The target is a STAS domain-containing protein from Streptomyces.

Target sequence: MDASSEDRPRGDVGFRQDGEGPVGVQYAAGGAWVIAARGDLDLTSLPPLDAALTAASAEHSQVILDVSGVTFGDSAFLNLMLRVHQNADLRVARPQPQLRRLLEITGADQVLDVRDDLDAVPRP

Starting minibinder: SEEEEEMIIRFLRSFIKFRKILREKGLDSSKDVIGKFLLERVAELVEKYGDEEDKKEFKEVAKQ

The two are predicted to dock like this:
């Protein structure tokens, strides 16, 4: 069944279809833009995610990176998140246990806003 | 745990490789953000989990 090369929800300007590669669904949630990431993220796979995060940072006051689909992230991935953090209000949501542990061991969780859920609370 | 240790070793080696690539391309401090925030913690991981080659290579890339 080849239903089409495009997965598209109808009529939503604040929603993007889930495609192939490291960038999943994107959608608006309140004043934030949510980007799902997935798979093994390293220097070779990151360019589409970098582009998505850069575009979202330019258009939205807050960006939520949903990493629930990320099975591995290396230093290039951490570097991308830290770079976006320097230039925008970035929240990192739903790390799987191994990624969560990496963020803790490296201390990145002391720098990045890491949350266990997707609830976009505008302020603490 | 062995899975956690393997993840750490994979990470520290990716850090070394990443900095080498940035240096080769002349893309240093503005693109190398992870070193700004995490260099000391990565150094601790290399000392605890890295082999002798990891330690040697880390020293080379830790100096700008």

All structures and binding outcomes here are computed predictions, not measurements.

## Variant 1: M7→L/R10→P

In the binder's first helix, M7 packs against target Q98, R101 and L102, and R10 against target F72. This variant is predicted to bind worse than its parent, the starting design.

L7 keeps those contacts and adds target I105, but P10 has no stable partner. Binder E4 also cedes its salt bridge with target R101 to binder E3. Proline lacks a backbone NH and probably disturbs the helix.

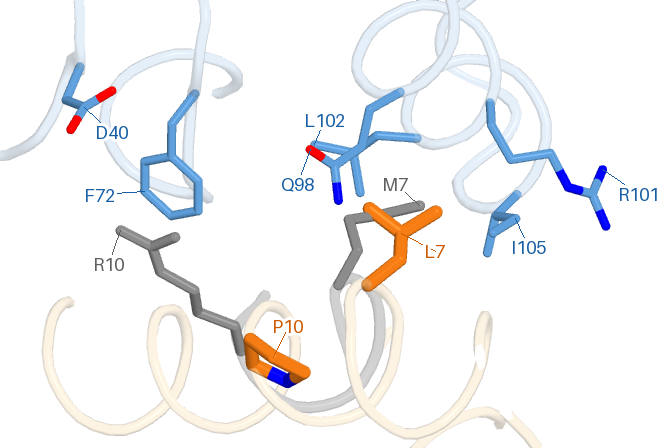
M7→L/R10→P near target F72, R101 and L102, with old side chains gray, new ones orange and target residues blue. Dashes in these pictures mark polar contacts in a single prediction; the text goes by what most predictions agree on, which may be fewer bonds.

## Variant 2: I21→V/V33→P

Binder I21 rests on target L43. V33, at the start of the second helix, touches target L82, R83 and Q86, and its backbone hydrogen-bonds to N79. The variant is predicted to associate more readily and becomes the parent.

V21 still meets L43, while P33 makes no lasting contact, leaving binder I34 to cover V33's former patch. Proline often suits a helix's first turn and may steady it, though neither replacement is tested alone.

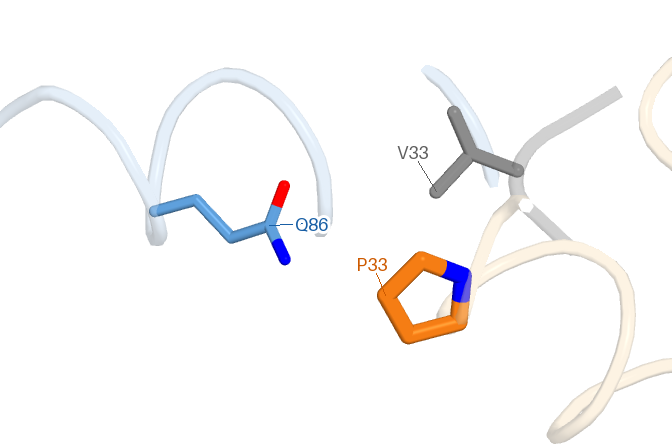
V33→P near target Q86, with the old binder superposed on the new pose.

## Variant 3: F37→Y/R41→Q

In the parent's second helix, F37 lies against target L82 and G107. R41 touches target T106 and hydrogen-bonds to the backbone of I105 and T106. Following these replacements, predicted binding is reduced.

Y37 keeps L82 and hydrogen-bonds to the target backbone at T106, G107 and A108, while Q41 merely touches T106. Arginine suits the exposed carbonyls at the end of a target helix, so losing its bonds may outweigh what tyrosine adds.

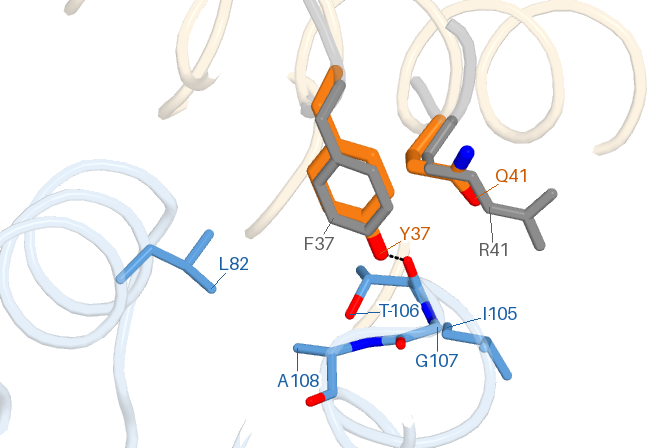
F37→Y/R41→Q beside target L82 and I105 through A108.

## Variant 4: R10→V/L45→M

Binder R10 now forms a salt bridge with target D40 as well as touching F72, and binder L45 contacts target I105. As a result of the replacements, computed affinity decreases.

V10 retains only F72, and M45 shifts to target T106. The lost charge pair is a plausible cause, as is valine's weaker preference for helices.

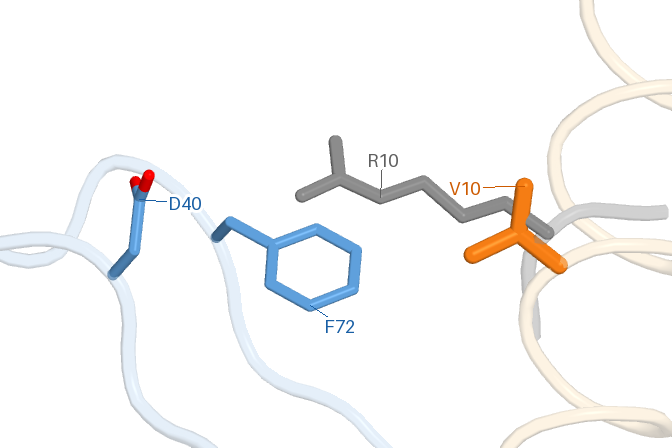
R10→V near target D40 and F72.

## Variant 5: F37→V/R41→G

Binder F37 covers target L82 and G107, while R41 bonds to the backbone of target I105 and T106. The new sequence is predicted to bind far more loosely.

V37 no longer holds any contact, and G41 only grazes T106. Both seem too short to reach across the interface, and glycine may also loosen the helix.

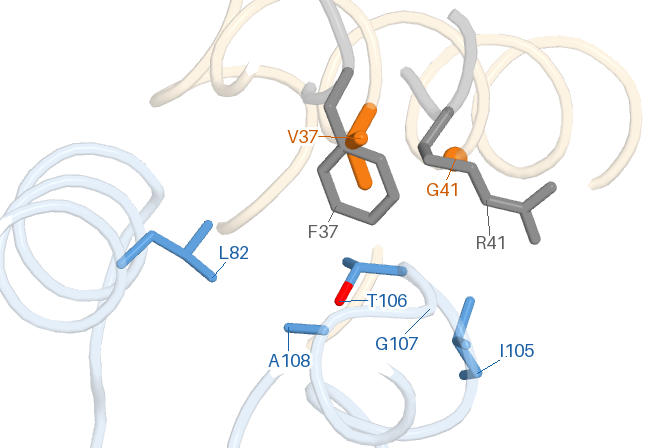
F37→V/R41→G facing target L82 and I105 through A108.

## Variant 6: F18→W/R41→K

F18, in the binder's first helix, sits against target L43, A76 and N79, and R41 supplies the backbone bonds to target I105 and T106. The variant is expected to bind worse.

W18 adds target S75, but binder S14 loses its hydrogen bond to that residue's backbone. K41 touches T106 without arginine's bonds, despite sharing its charge. Either crowding by tryptophan or the missing bonds could be responsible.

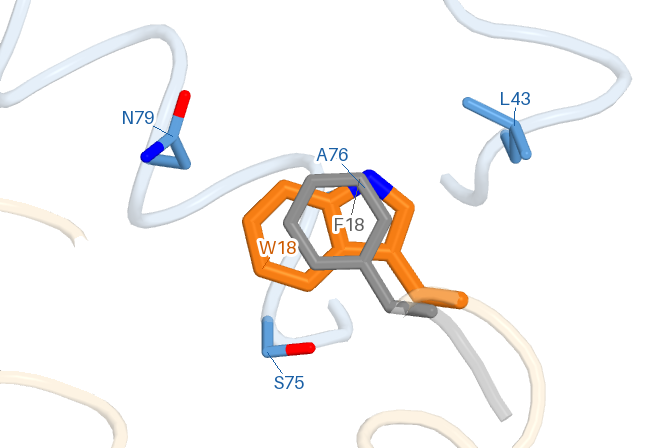
F18→W among target L43, S75, A76 and N79.

## Variant 7: M7→L/I34→N

Binder M7 contacts target Q98, R101 and L102. I34, early in the second helix, spans target N79, L82, R83 and Q86. The variant is predicted to associate less readily than the parent.

L7 trades R101 for target F72. N34 keeps L82 and hydrogen-bonds to Q86, and binder D32 gains a bond to N79. These polar links probably do not make up for isoleucine's broad nonpolar contact.

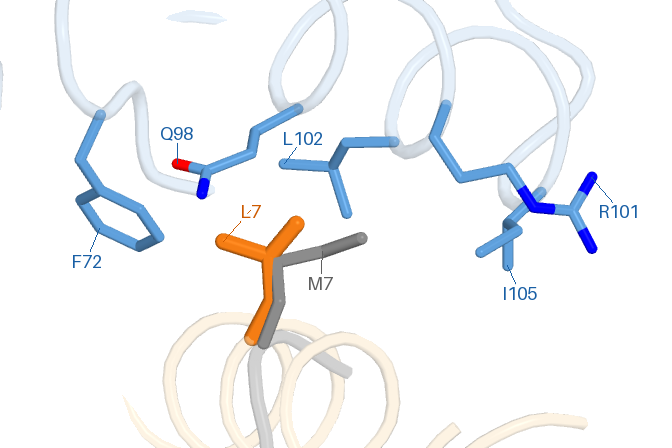
M7→L near target F72, Q98, R101 and L102.

## Variant 8: E4→I/F37→Y

Near the binder's N terminus, E4 touches target R101 and I105 and forms a salt bridge with R101. Binder F37 meets target L82 and G107. Following the replacements, predicted binding is essentially unaltered.

I4 touches only R101, while Y37 keeps L82 and bonds to the backbone of target T106 and A108. Both replacements may be harmless, or the new bonds may offset the lost bridge. This makes R41→Q the likelier cause in variant 3. The parent stays.

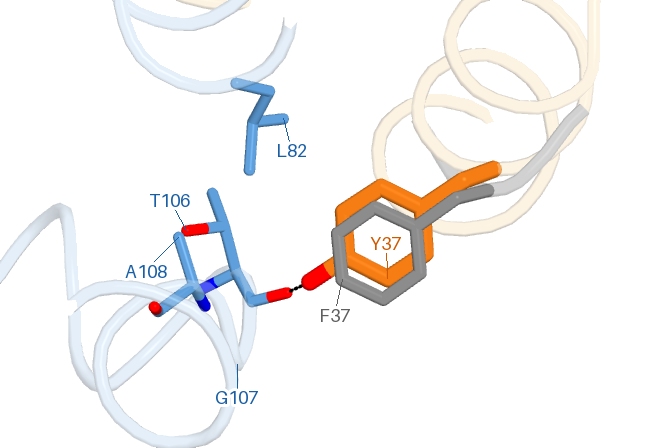
F37→Y beside target L82, T106, G107 and A108.

## Variant 9: F11→Y/F37→M

Binder F11 sits in a pocket lined by target D74, S75, L78, L102 and T106, and F37 lies on target L82 and G107. With these replacements, modelled affinity decreases.

Y11 has the same neighbors, but M37 leaves L82 for target V111, and binder I34 loses target N79. A hydroxyl may be costly in this partly nonpolar pocket, or methionine may substitute poorly for the ring at 37.

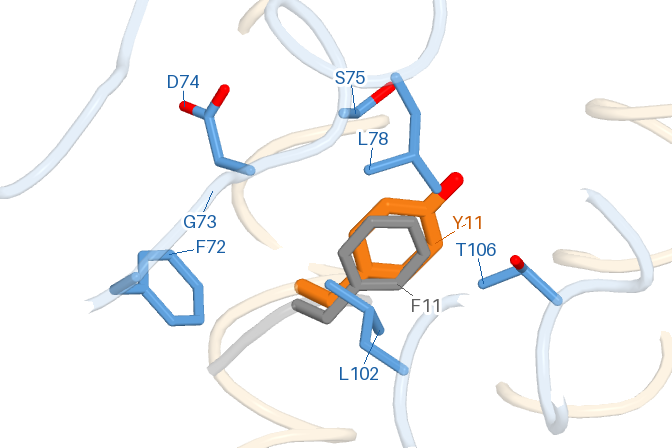
F11→Y among target D74, S75, L78, L102 and T106.

## Variant 10: M7→L/F11→Q

Binder M7 lies along target Q98, R101 and L102, one turn from F11 in its pocket by target L78, L102 and T106. The sequence is predicted to bind much more loosely.

L7 loses L102. Q11 touches target F72 and L102 and bonds to the backbone of G73, abandoning the rest of the pocket. The bridge from binder R10 to target D40 also disappears. Earlier M7→L variants lose less, which suggests that removing the ring does most of the damage.

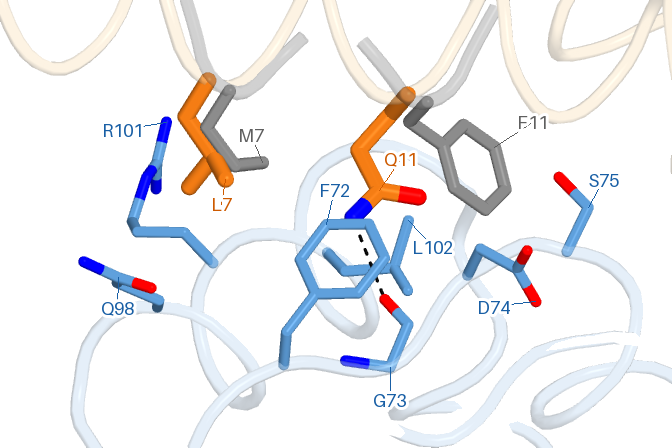
M7→L/F11→Q near target F72 through S75, Q98, R101 and L102.

## Variant 11: E4→K/I34→N

Binder E4 pairs with target R101 and touches I105, while I34 covers target N79, L82, R83 and Q86. The variant is predicted to bind far worse.

K4 still touches R101, but like charges now stand where the salt bridge was. N34 repeats its contacts from variant 7. Since variant 8 tolerates an uncharged residue at 4, repulsion probably adds to the cost of reduced packing at 34.

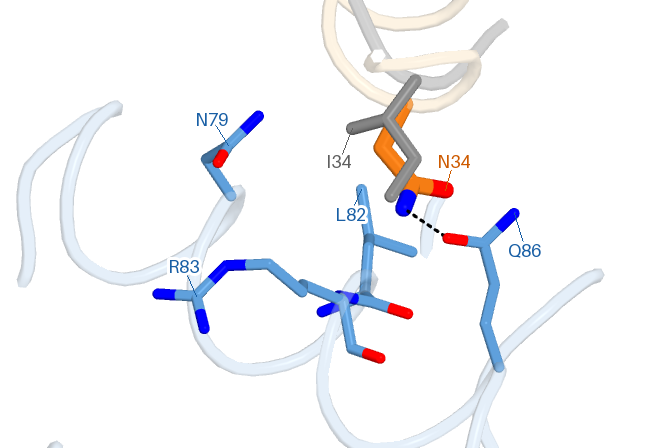
I34→N facing target N79, L82, R83 and Q86.

## Variant 12: E3→V/F18→N

Binder E3 only brushes target Q98, whereas F18 packs against target L43, A76 and N79. The variant is predicted to associate more readily and becomes the new parent.

V3 is just as peripheral. N18 gives up A76 and N79, keeps L43 and hydrogen-bonds to target D74. A small amide seems to suit this partly polar spot better than a ring, although V3 may contribute too.

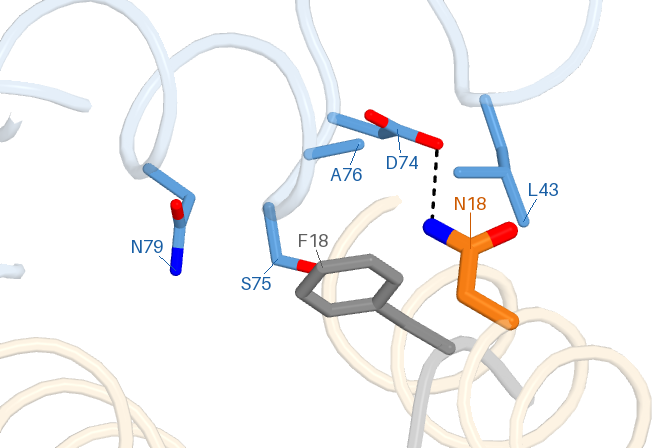
F18→N near target L43, D74, A76 and N79.

## Variant 13: G35→H/R41→Q

G35, in the binder's second helix, has no regular target partner. In this parent, R41 touches target T106 without the earlier backbone bonds. Following the replacements, predicted binding is about the same.

H35 has only marginal contact with target N79, and Q41 keeps T106. Unlike in variant 3, arginine has no bonds to lose here, which may explain the tolerance. Neither replacement is kept.

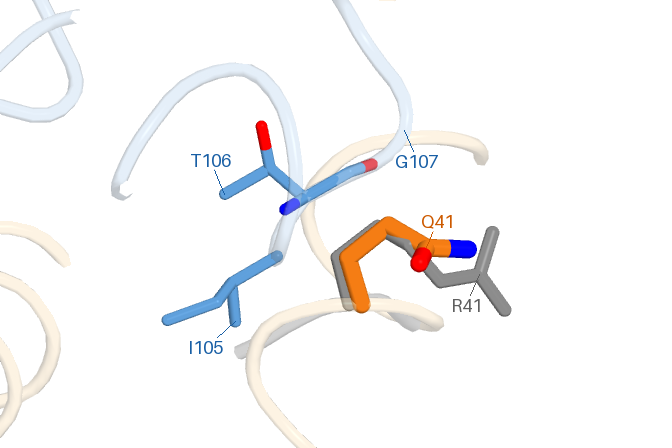
R41→Q beside target I105, T106 and G107.

## Variant 14: I8→P/F15→I

In the binder's first helix, I8 contacts target I105 and F15 contacts target S75. As a result of the replacements, computed affinity falls sharply.

P8 moves to target R101, while I15 keeps S75. Along the helix, binder E4 loses target I105, M7 loses R101, and R10 loses its bridge to D40. Such scattered losses suggest that proline distorts the helix, though the smaller residue at 15 may also matter.

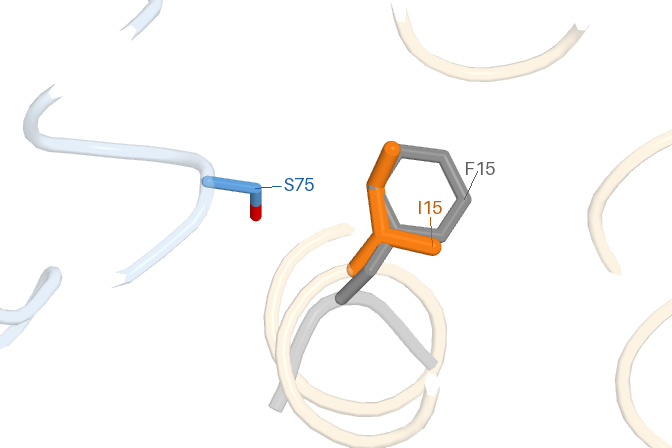
F15→I next to target S75.

## Variant 15: M7→T/R10→N

Binder M7 now packs against target F72, R101 and L102, and R10 touches F72 and pairs with target D40. The sequence is predicted to bind more loosely.

T7 scarcely reaches target Q98, N10 scarcely reaches F72, and the salt bridge is gone. Both positions appear to need longer side chains.

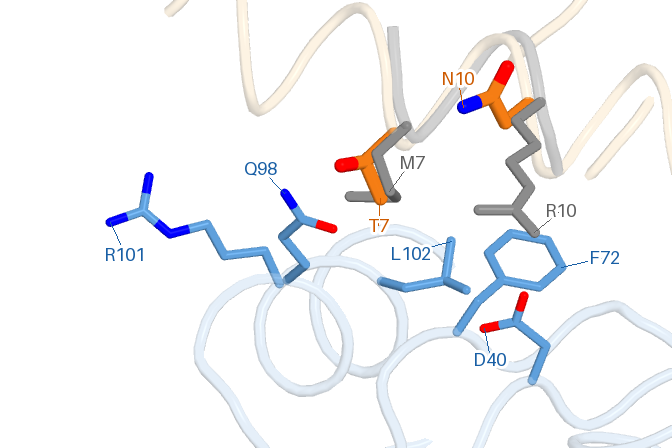
M7→T/R10→N near target D40, F72, Q98, R101 and L102.

## Variant 16: N18→W/R41→Q

Binder N18 touches target L43 and hydrogen-bonds to D74, while R41 rests on target T106. The variant is expected to bind far worse.

W18 spreads over target L43, S75, A76 and N79 but makes no bond to D74. Q41 keeps T106 and is tolerated in variant 13, so tryptophan is the likely cause. As in variant 6, its wider contact brings no predicted gain.

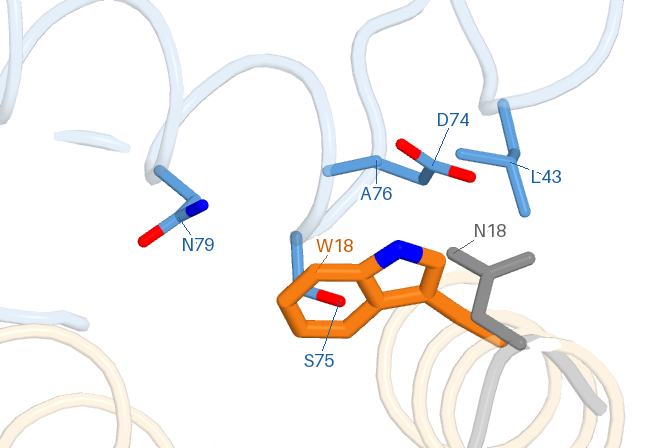
N18→W among target L43, D74, S75, A76 and N79.

## Variant 17: E4→D/R10→P

Binder E4 forms a salt bridge with target R101 and touches R101 and I105. Binder R10 bridges to target D40 and touches F72. The variant is predicted to associate less readily.

D4 preserves its bridge and the I105 contact, whereas P10 keeps only F72. The lost D40 pairing and a proline within the helix are the likelier causes.

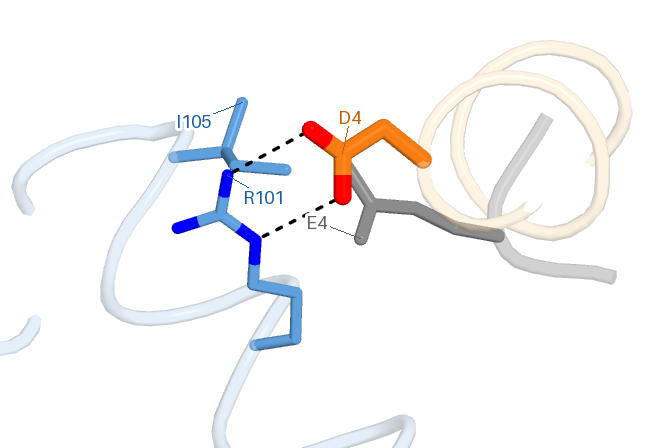
E4→D beside target R101 and I105.

## Final design

The best design is variant 12, which carries E3→V/F18→N/I21→V/V33→P. It is predicted to bind far better than the start, with a confidently modelled interface.

Final sequence: SEVEEEMIIRFLRSFIKNRKVLREKGLDSSKDPIGKFLLERVAELVEKYGDEEDKKEFKEVAKQ

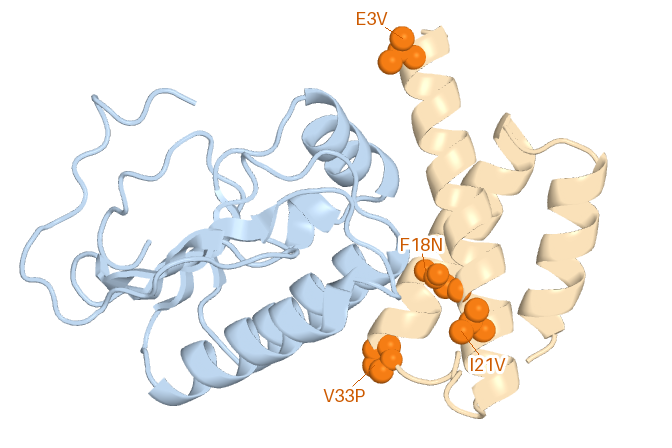
The final complex, with the target pale blue, the binder pale orange and side chains that differ from the start as orange spheres.

## What the target wants

Because replacements come in pairs, preferences at single positions are inferred. On the binder's first helix, the predictions favor phenylalanine at 11, by target L78, L102 and T106, with methionine at 7 and isoleucine at 8 covering target L102 and I105. They favor arginine at 10 for target D40, a small amide at 18 for target D74, and an acidic or neutral residue at 4 opposite target R101.

On the second helix, they favor proline at 33 and nonpolar packing on target L82 from I34, L38 and an aromatic ring at 37. Arginine at 41 seems to matter where it bonds to the target backbone.

The predictions disfavor proline at 8 or 10, lysine at 4, polar substitutes at 11 or 34, tryptophan at 18, and short side chains at 7 and 10 or at 37 and 41.